User: The target is nitroreductase.

Target sequence: MLSIEQRITSVVPSLVEEAATAPSMHNAQPWRFVHRSGTNLLSLYGDPDRAMPVGDPDHRGLHIGCGAALLNLRVAAVHRGWEPVARLLPDHRDPWRLADVRLEDSGNGDSTGLSDLAAAGMARPSTPDT

Starting binder sequence: MRSLREELRLIAEIIEEIRRNAKSERERRLADLYSAIEPGSYAKKKPPPPSLIDFLLRHSKRERNRRVLERIREEKRR

Predicted starting complex, target first:
């Protein structure tokens, strides 16, 4: 039987892989994901070295791309039974730390997945993919 | 009730308004981080997360937009 920490560690690579399918300006892929072992925290950083100084001078494209990756991450987590609790721009001292996502076990019957603070994911559970 | 496509279009319009009227760099950056739902993107096929609705409610000044957002949030609880 896996601990919560082991279950989180086992799914993080697949969550990051799904997040990385997001579109980005010039395919720059300006995101970097960090997961510290033993935690339920997955942090998203913007990587300004991947930004295009002429085409994206104020980093709008970087932020939009990272936002798309964050959305895909949150959807992937919900699909796998985790509730992704996100805080955007969590550290004023590090402007490139764009989001902290805590993975909480939504489990069966966990109503926090419906709260305004907890859910990123499919709002239409019966929507077909046709 | 509105379709998911109509919901995403309305939300994208509100995000653009918030960005256009942003008073701070933080507000602009938050709007950009939430902009994945813009028209024509693959992200339009996914429902908006509830945290986006909360952000929009906190930063929307127009009562009409706030009432629309509150109704969308209420519909998600069903």
């Amino acid at each position: 039987m896996l601990s919560i920490e082991q279950r989180i560690t086992s799914v993080v690579p697949s969550l990051v892989e799904e997040a990385a399918t997001a579109p980005s300006m010039h395919n720059a892929q300006p995101w970097r994901f960090v997961h510290r072992s033993g935690t339920n925290l997955l942090s998203l950083y913007g990587d300004p070295d991947r930004a295009m100084p002429v085409g994206d001078p104020d980093h709008r494209g970087l932020h939009i791309g990272c936002g798309a990756a964050l959305l895909n991450l949150r959807v992937a987590a919900v699909h796998r039974g985790w509730e992704p609790v996100a805080r955007l721009l969590p550290d004023h001292r590090d402007p490139w730390r764009l989001a902290d996502v805590r993975l909480e076990d939504s489990g069966n019957g966990d109503s926090t997945g419906l709260s305004d603070l907890a859910a990123a994911g499919m709002a239409r559970p019966s929507t077909p993919d046709t | 009730m509105r379709s998911l496509r109509e919901e995403l279009r309305l939300i994208a319009e509100i995000i653009e308004e918030i960005r256009r009227n942003a008073k701070s760099e933080r507000e602009r950056r938050l709007a950009d981080l939430y902009s994945a739902i813009e028209p024509g993107s693959y992200a339009k096929k996914k429902p908006p997360p509830p945290s986006l609705i909360d952000f929009l409610l906190r930063h929307s000044k127009r009562e009409r937009n706030r009432r629309v957002l509150e109704r969308i949030r209420e519909e998600k609880r069903r």

Advisor: All structures and effects on binding discussed here are computed predictions, not laboratory measurements.

User: The binder's Leu33, in its second helix, packs against the target's His63, Leu89 and Leu98. Can you tell me whether Leu33 to Glu damages the interface?

Advisor: Yes, predicted binding suffers greatly, and the model finds no reliable placement for the binder. Burying a charge among leucines is probably too costly. The starting design remains the reference, the best so far, on which each step builds.

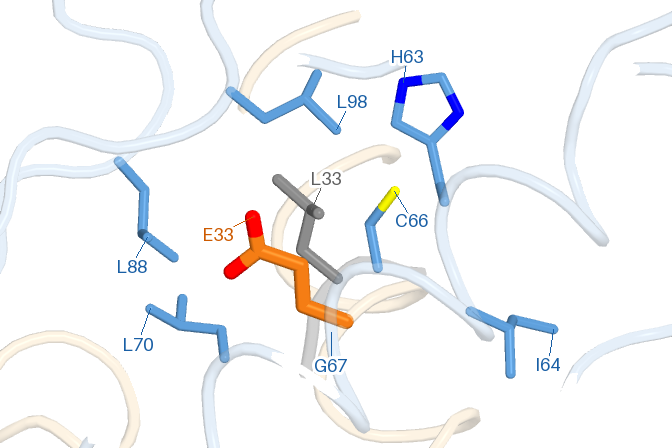
Leu33 to Glu, overlaid on the earlier pose near the target's His63, Leu88 and Leu98, with the old side chain gray, the new one orange and target residues blue. Only one of the repeated predictions is pictured each time, with dashes for its possible hydrogen bonds; the description keeps to bonds found in a majority of the models.

User: The binder's Leu4, in the first helix, has no consistent contact with the target. If Leu4 to Tyr were made, would binding suffer?

Advisor: No, it is expected to hold steady. Tyrosine finds no lasting partner either, though the pose shifts and the binder's Ser35 and Lys46 lose contacts with the target's Ile64 and Asn72. Leu4 stays.

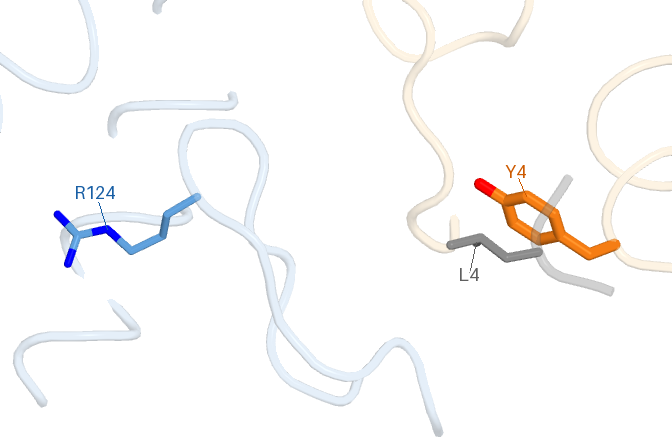
Leu4 to Tyr, with the target's Arg124.

User: The binder's Arg19, in the first helix, forms a salt bridge with the target's Asp58 and lies against the like-charged Arg60. Its Arg29, in the second, hydrogen-bonds to the target's His63 and Pro95 backbone, packing on both and on Leu89. Is binding preserved, improved or reduced following Arg19 to Trp with Arg29 to Trp?

Advisor: Sharply reduced in the prediction, with no trustworthy pose, so neither is kept. Rigid rings probably cannot reproduce the arginines' polar contacts, but this step cannot divide the blame.

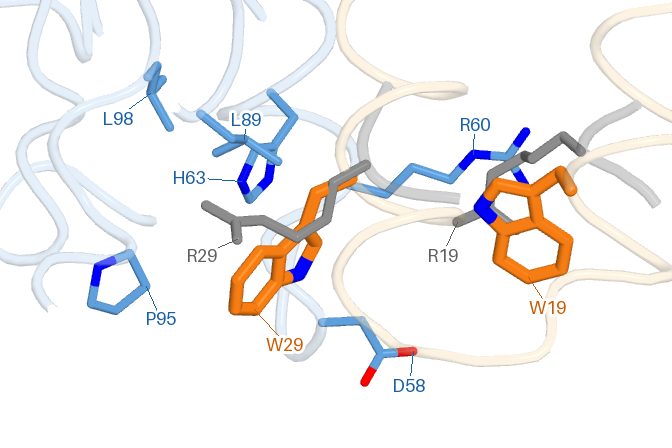
Arg19 to Trp and Arg29 to Trp, with the target's Asp58, Arg60, His63, Leu89 and Pro95.

User: The binder's Leu30 rests on the target's Leu88 and Leu89. After Leu30 to Trp, does it bind more or less avidly?

Advisor: Far less avidly, the model suggests, and no convincing complex emerges. Tryptophan is hydrophobic too, but is likely too bulky for this spot. Leu30 stays.

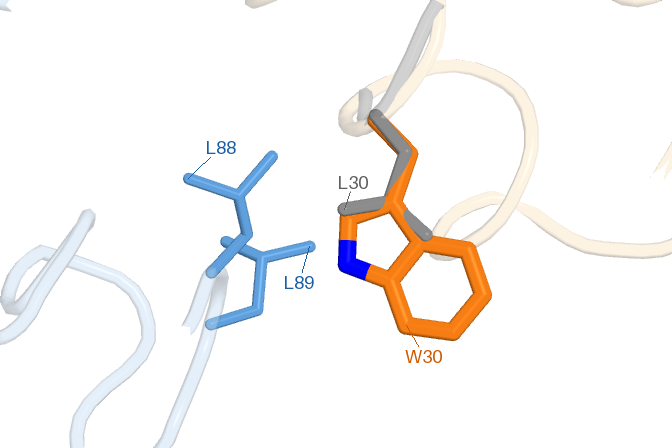
Leu30 to Trp, with the target's Leu88 and Leu89.

User: Farther along the second helix, the binder's Ser41 makes no stable contact. Is Ser41 to Tyr likely to be harmful?

Advisor: No, it is predicted to be beneficial, and this becomes the reference. Tyr41 packs against the target's Leu71 and Leu114, probably covering hydrophobic surface that serine cannot reach. The pose shifts, bringing the binder's Lys44 onto the target's Val75, while its Lys46 loses the hydrogen bond to Asn72.

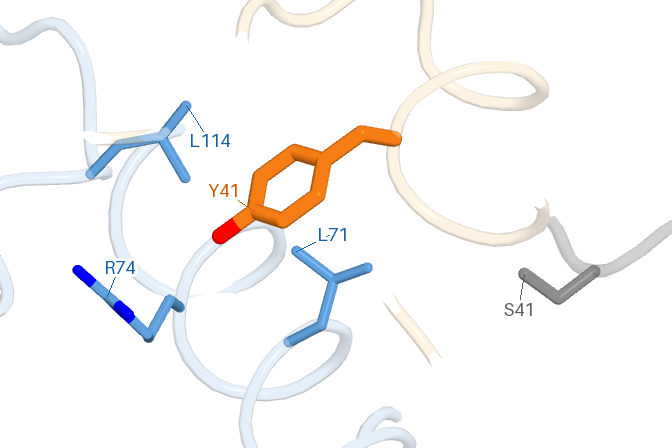
Ser41 to Tyr, with the old binder overlaid on the new pose near the target's Leu71, Arg74 and Leu114.

User: The binder's Ala36 sits against the target's Ala68. Does Ala36 to Gly weaken its hold?

Advisor: Yes, the predicted hold is much weaker, with no dependable pose. Glycine removes a packing methyl group and makes a helix more flexible, which this version of the binder may not tolerate. The change is dropped.

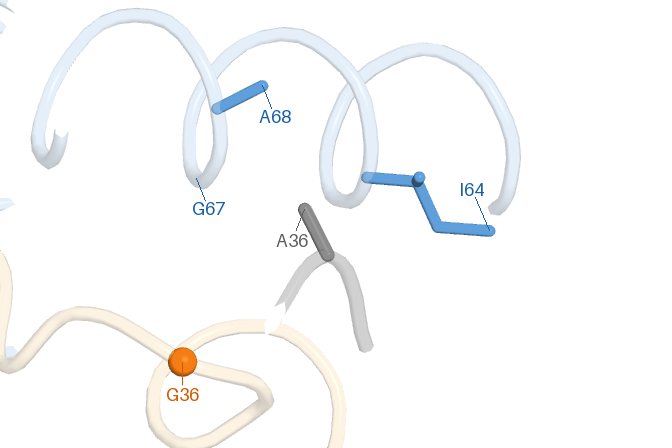
Ala36 to Gly, overlaid on the earlier pose near the target's Ile64, Gly67 and Ala68.

User: Met1, at the binder's tip, has no lasting contact. Does Met1 to Pro damage the interface?

Advisor: No, predicted binding holds. The pose shifts, but proline does not engage the target either, which probably explains the indifference. The reference is unchanged.

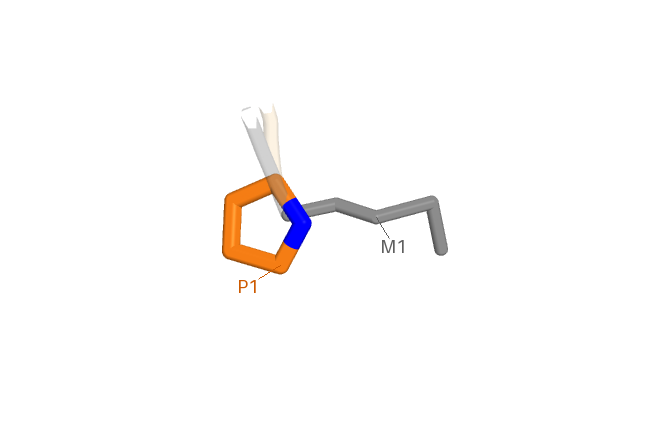
Met1 to Pro, with no target residue close enough to be drawn.

User: The binder's Arg19 pairs with the target's Asp58 beside Arg60, and its Lys44, late in the second helix, touches Val75. If Arg19 to Trp and Lys44 to Met were made together, would binding suffer?

Advisor: Yes, predicted binding suffers badly, and the pair is dropped. Trp19 rests on the target's Arg60 without the salt bridge, and Met44 has no consistent partner. The pose shifts, and the binder's Asp32 and Leu33 pick up the target's Ile64 and Cys66, evidently without compensating. Neither change can be blamed individually.

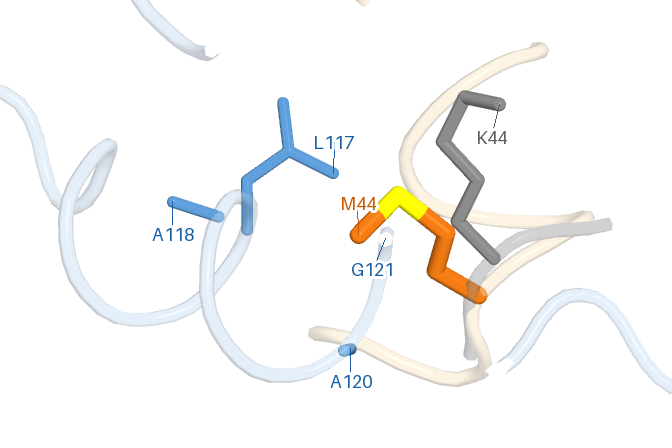
Lys44 to Met, with the old binder overlaid on the new pose near the target's Leu117, Ala118, Ala120 and Gly121.

User: The binder's Glu16, in the first helix, forms a salt bridge with the target's Arg60. Is binding preserved, improved or reduced following Glu16 to Asp?

Advisor: Preserved, according to the model. The pose shifts and the shorter aspartate loses steady contact, suggesting that this salt bridge contributes little. Glu16 stays.

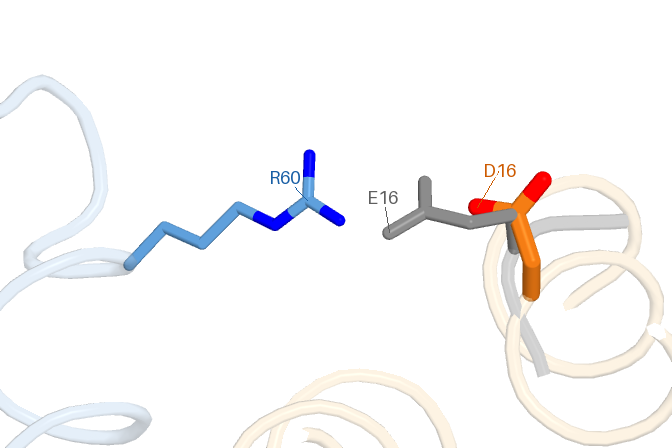
Glu16 to Asp, with the target's Arg60.

User: Early in the second helix, the binder's Arg26 packs on the target's Leu89 and hydrogen-bonds to its backbone, while the binder's Ala36 touches Ala68. After Arg26 to Tyr with Ala36 to Gly, does it bind more or less avidly?

Advisor: More avidly, by prediction, and both enter the reference. Tyr26 packs on the target's Leu89, Ala120 and Gly121 and hydrogen-bonds to the Ala120 backbone. Gly36 only grazes Ile64, Gly67 and Ala68. The binder's Ile37 gains the target's Gly67 and Leu117, and its Tyr41 gains a hydrogen bond to Arg74.

Since Gly36 alone fares badly on the same reference, Tyr26 makes the difference, perhaps through its broader packing. Whether glycine helps alongside it or is merely tolerated is unknown.

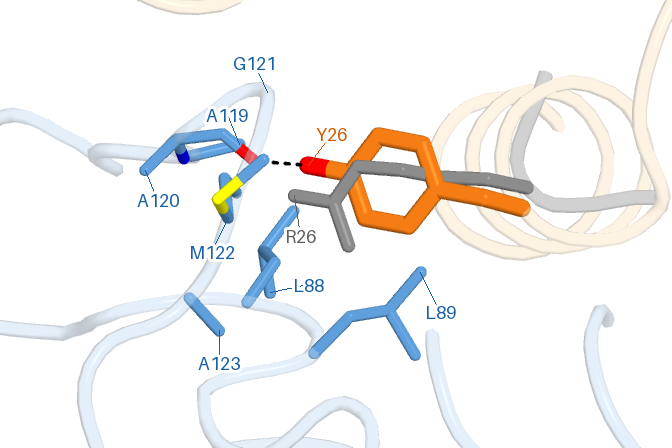
Arg26 to Tyr, with the target's Leu89, Ala120 and Gly121.

User: The binder's Ile37 touches the target's Gly67, Leu88 and Leu117. Its Tyr41 packs on Leu71 and Leu114 and hydrogen-bonds to Arg74. Is Ile37 to Phe with Tyr41 to Ala likely to be harmful?

Advisor: Yes, it is predicted to be harmful, so neither is kept. Phe37 packs on the target's Leu71 instead, which Ala41 only brushes. In the shifted pose, the binder's Lys46 gains the target's Val75, but its Tyr26, Leu30 and Pro50 lose contacts with Ala120, Ala119 and Asp116. Losing the tyrosine ring is a plausible cause, although Phe37 may contribute.

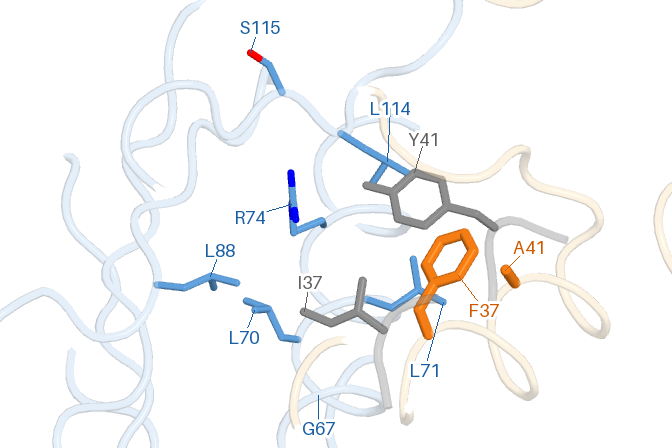
Ile37 to Phe and Tyr41 to Ala, with the target's Gly67, Leu71, Arg74, Leu88 and Leu114.

User: The binder's Asp32 lies against the target's Arg60 and His63, forming a salt bridge with Arg60. Does Asp32 to Asn weaken its hold?

Advisor: Yes, the modelled hold is greatly reduced. Asparagine packs on the same residues but cannot form the salt bridge. The pose shifts, the binder's Arg19 loses its bridge to the target's Asp58, and its Tyr26 and Leu30 lose contacts with Ala120 and Ala119. The two side chains are similar in shape, so charge probably matters here. Asp32 stays.

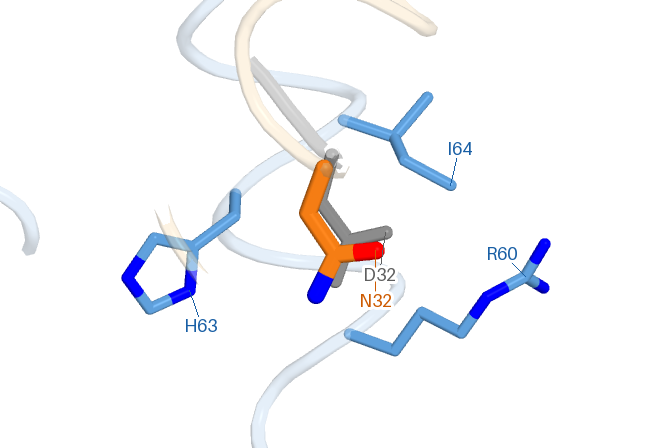
Asp32 to Asn, with the target's Arg60, His63 and Ile64.

User: The binder's Glu38, in the second helix, has no regular partner on the target. Does Glu38 to Val damage the interface?

Advisor: No, predicted binding benefits, and Val38 joins the reference. Valine has no regular partner either, but the pose shifts. The binder's Lys44 meets the target's Leu117, and its Lys46 meets Asp116 and Leu117. Meanwhile its Tyr26 loses the hydrogen bond to Ala120, Leu30 leaves Ala119, and Ile37 leaves Leu117. These trades do not clearly explain the gain.

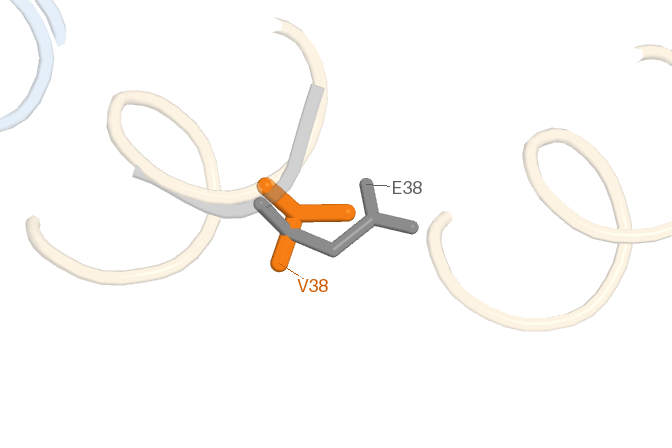
Glu38 to Val, with no target residue near enough to be drawn.

User: The binder's Lys44 now rests on the target's Leu117, while its Arg62, in a loop, makes no steady contact. If Lys44 to Met and Arg62 to Asp were made, would binding suffer?

Advisor: No, it is expected to improve, and both are carried forward. Met44 packs on the target's Leu71, Val75 and Leu117, while Asp62 finds no partner. Uncharged, flexible methionine plausibly suits that hydrophobic patch, though its effect is not separated from that of Asp62. It makes no such contacts in the earlier pairing with Trp19, so its fit may depend on the pose.

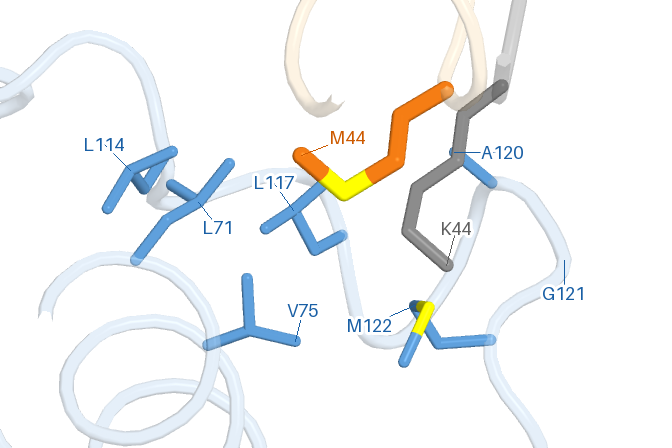
Lys44 to Met, with the target's Leu71, Val75, Leu114 and Leu117.

User: The binder's Arg19 still pairs with the target's Asp58 and lies against Arg60. Is binding preserved, improved or reduced following Arg19 to Trp alone?

Advisor: Preserved, in the prediction, and the reference keeps Arg19. Tryptophan packs on the target's Arg60, and losing the salt bridge may be offset by removing the repulsion between arginines. The binder's Asp32 replaces its Ser35 against the target's Ile64, and its Lys46 gains Leu114. Trp19 and Met44 coexist here, so their earlier poor showing apparently depends on the rest of the binder.

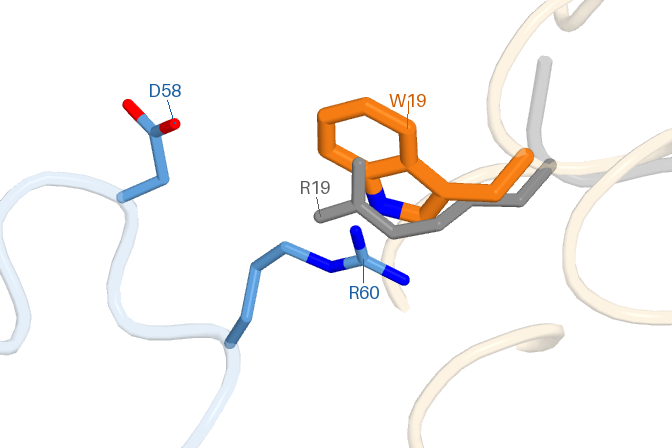
Arg19 to Trp, with the target's Asp58 and Arg60.

User: The binder's Gly40, in the second helix, only skims the target's Leu71. After Gly40 to Gln, does it bind more or less avidly?

Advisor: Less avidly, the model indicates, so Gly40 stays. Glutamine packs on the target's Ala68 and Leu71, but a long polar side chain may crowd this close hydrophobic approach. More contact is not automatically better.

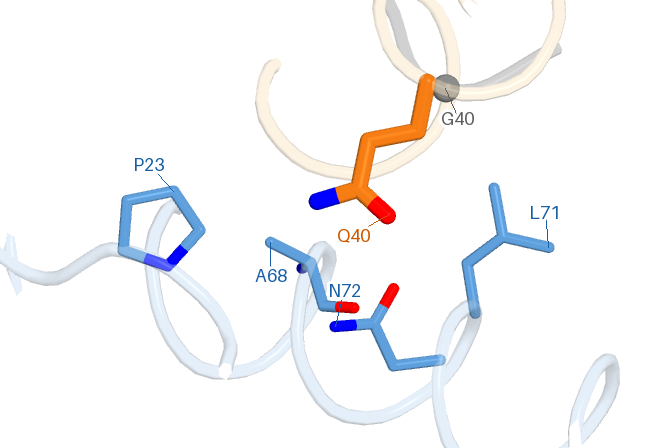
Gly40 to Gln, with the target's Pro23, Ala68, Leu71 and Asn72.

User: Which design is best overall?

Advisor: The one carrying Arg26 to Tyr, Ala36 to Gly, Glu38 to Val, Ser41 to Tyr, Lys44 to Met and Arg62 to Asp. It is predicted to bind far better than the start, with a confidently modelled interface.

Final binder sequence: MRSLREELRLIAEIIEEIRRNAKSEYERRLADLYSGIVPGYYAMKKPPPPSLIDFLLRHSKDERNRRVLERIREEKRR

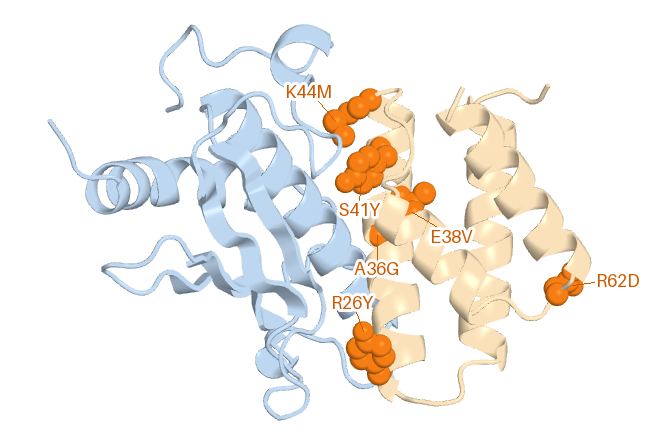
The final complex, with the target pale blue, the binder pale orange and the side chains that differ from the start as orange spheres.

User: What does this target want from a binder?

Advisor: The predictions favor an interface carried mainly by the binder's second helix. Leucines at binder positions 30 and 33 suit the target's Leu88, Leu89 and Leu98, with Tyr26 beside them on Leu89. Binder position 41 favors tyrosine, which covers the target's Leu71 and Leu114 and hydrogen-bonds to Arg74. Methionine at 44 fits against Leu71, Val75 and Leu117, though its individual benefit is uncertain.

Binder position 32 favors a negative charge near the target's Arg60, even though the final model shows only packing there. The binder's Arg29 keeps its hydrogen bonds to His63 and the Pro95 backbone, but is never changed alone. The salt bridges from binder positions 16 and 19 look more dispensable, and valine at 38 is favored for unclear reasons.

The predictions argue against a charge at binder position 33, a bulky ring at 30, a neutral amide at 32, a long polar side chain at 40, and glycine at 36 without Tyr26.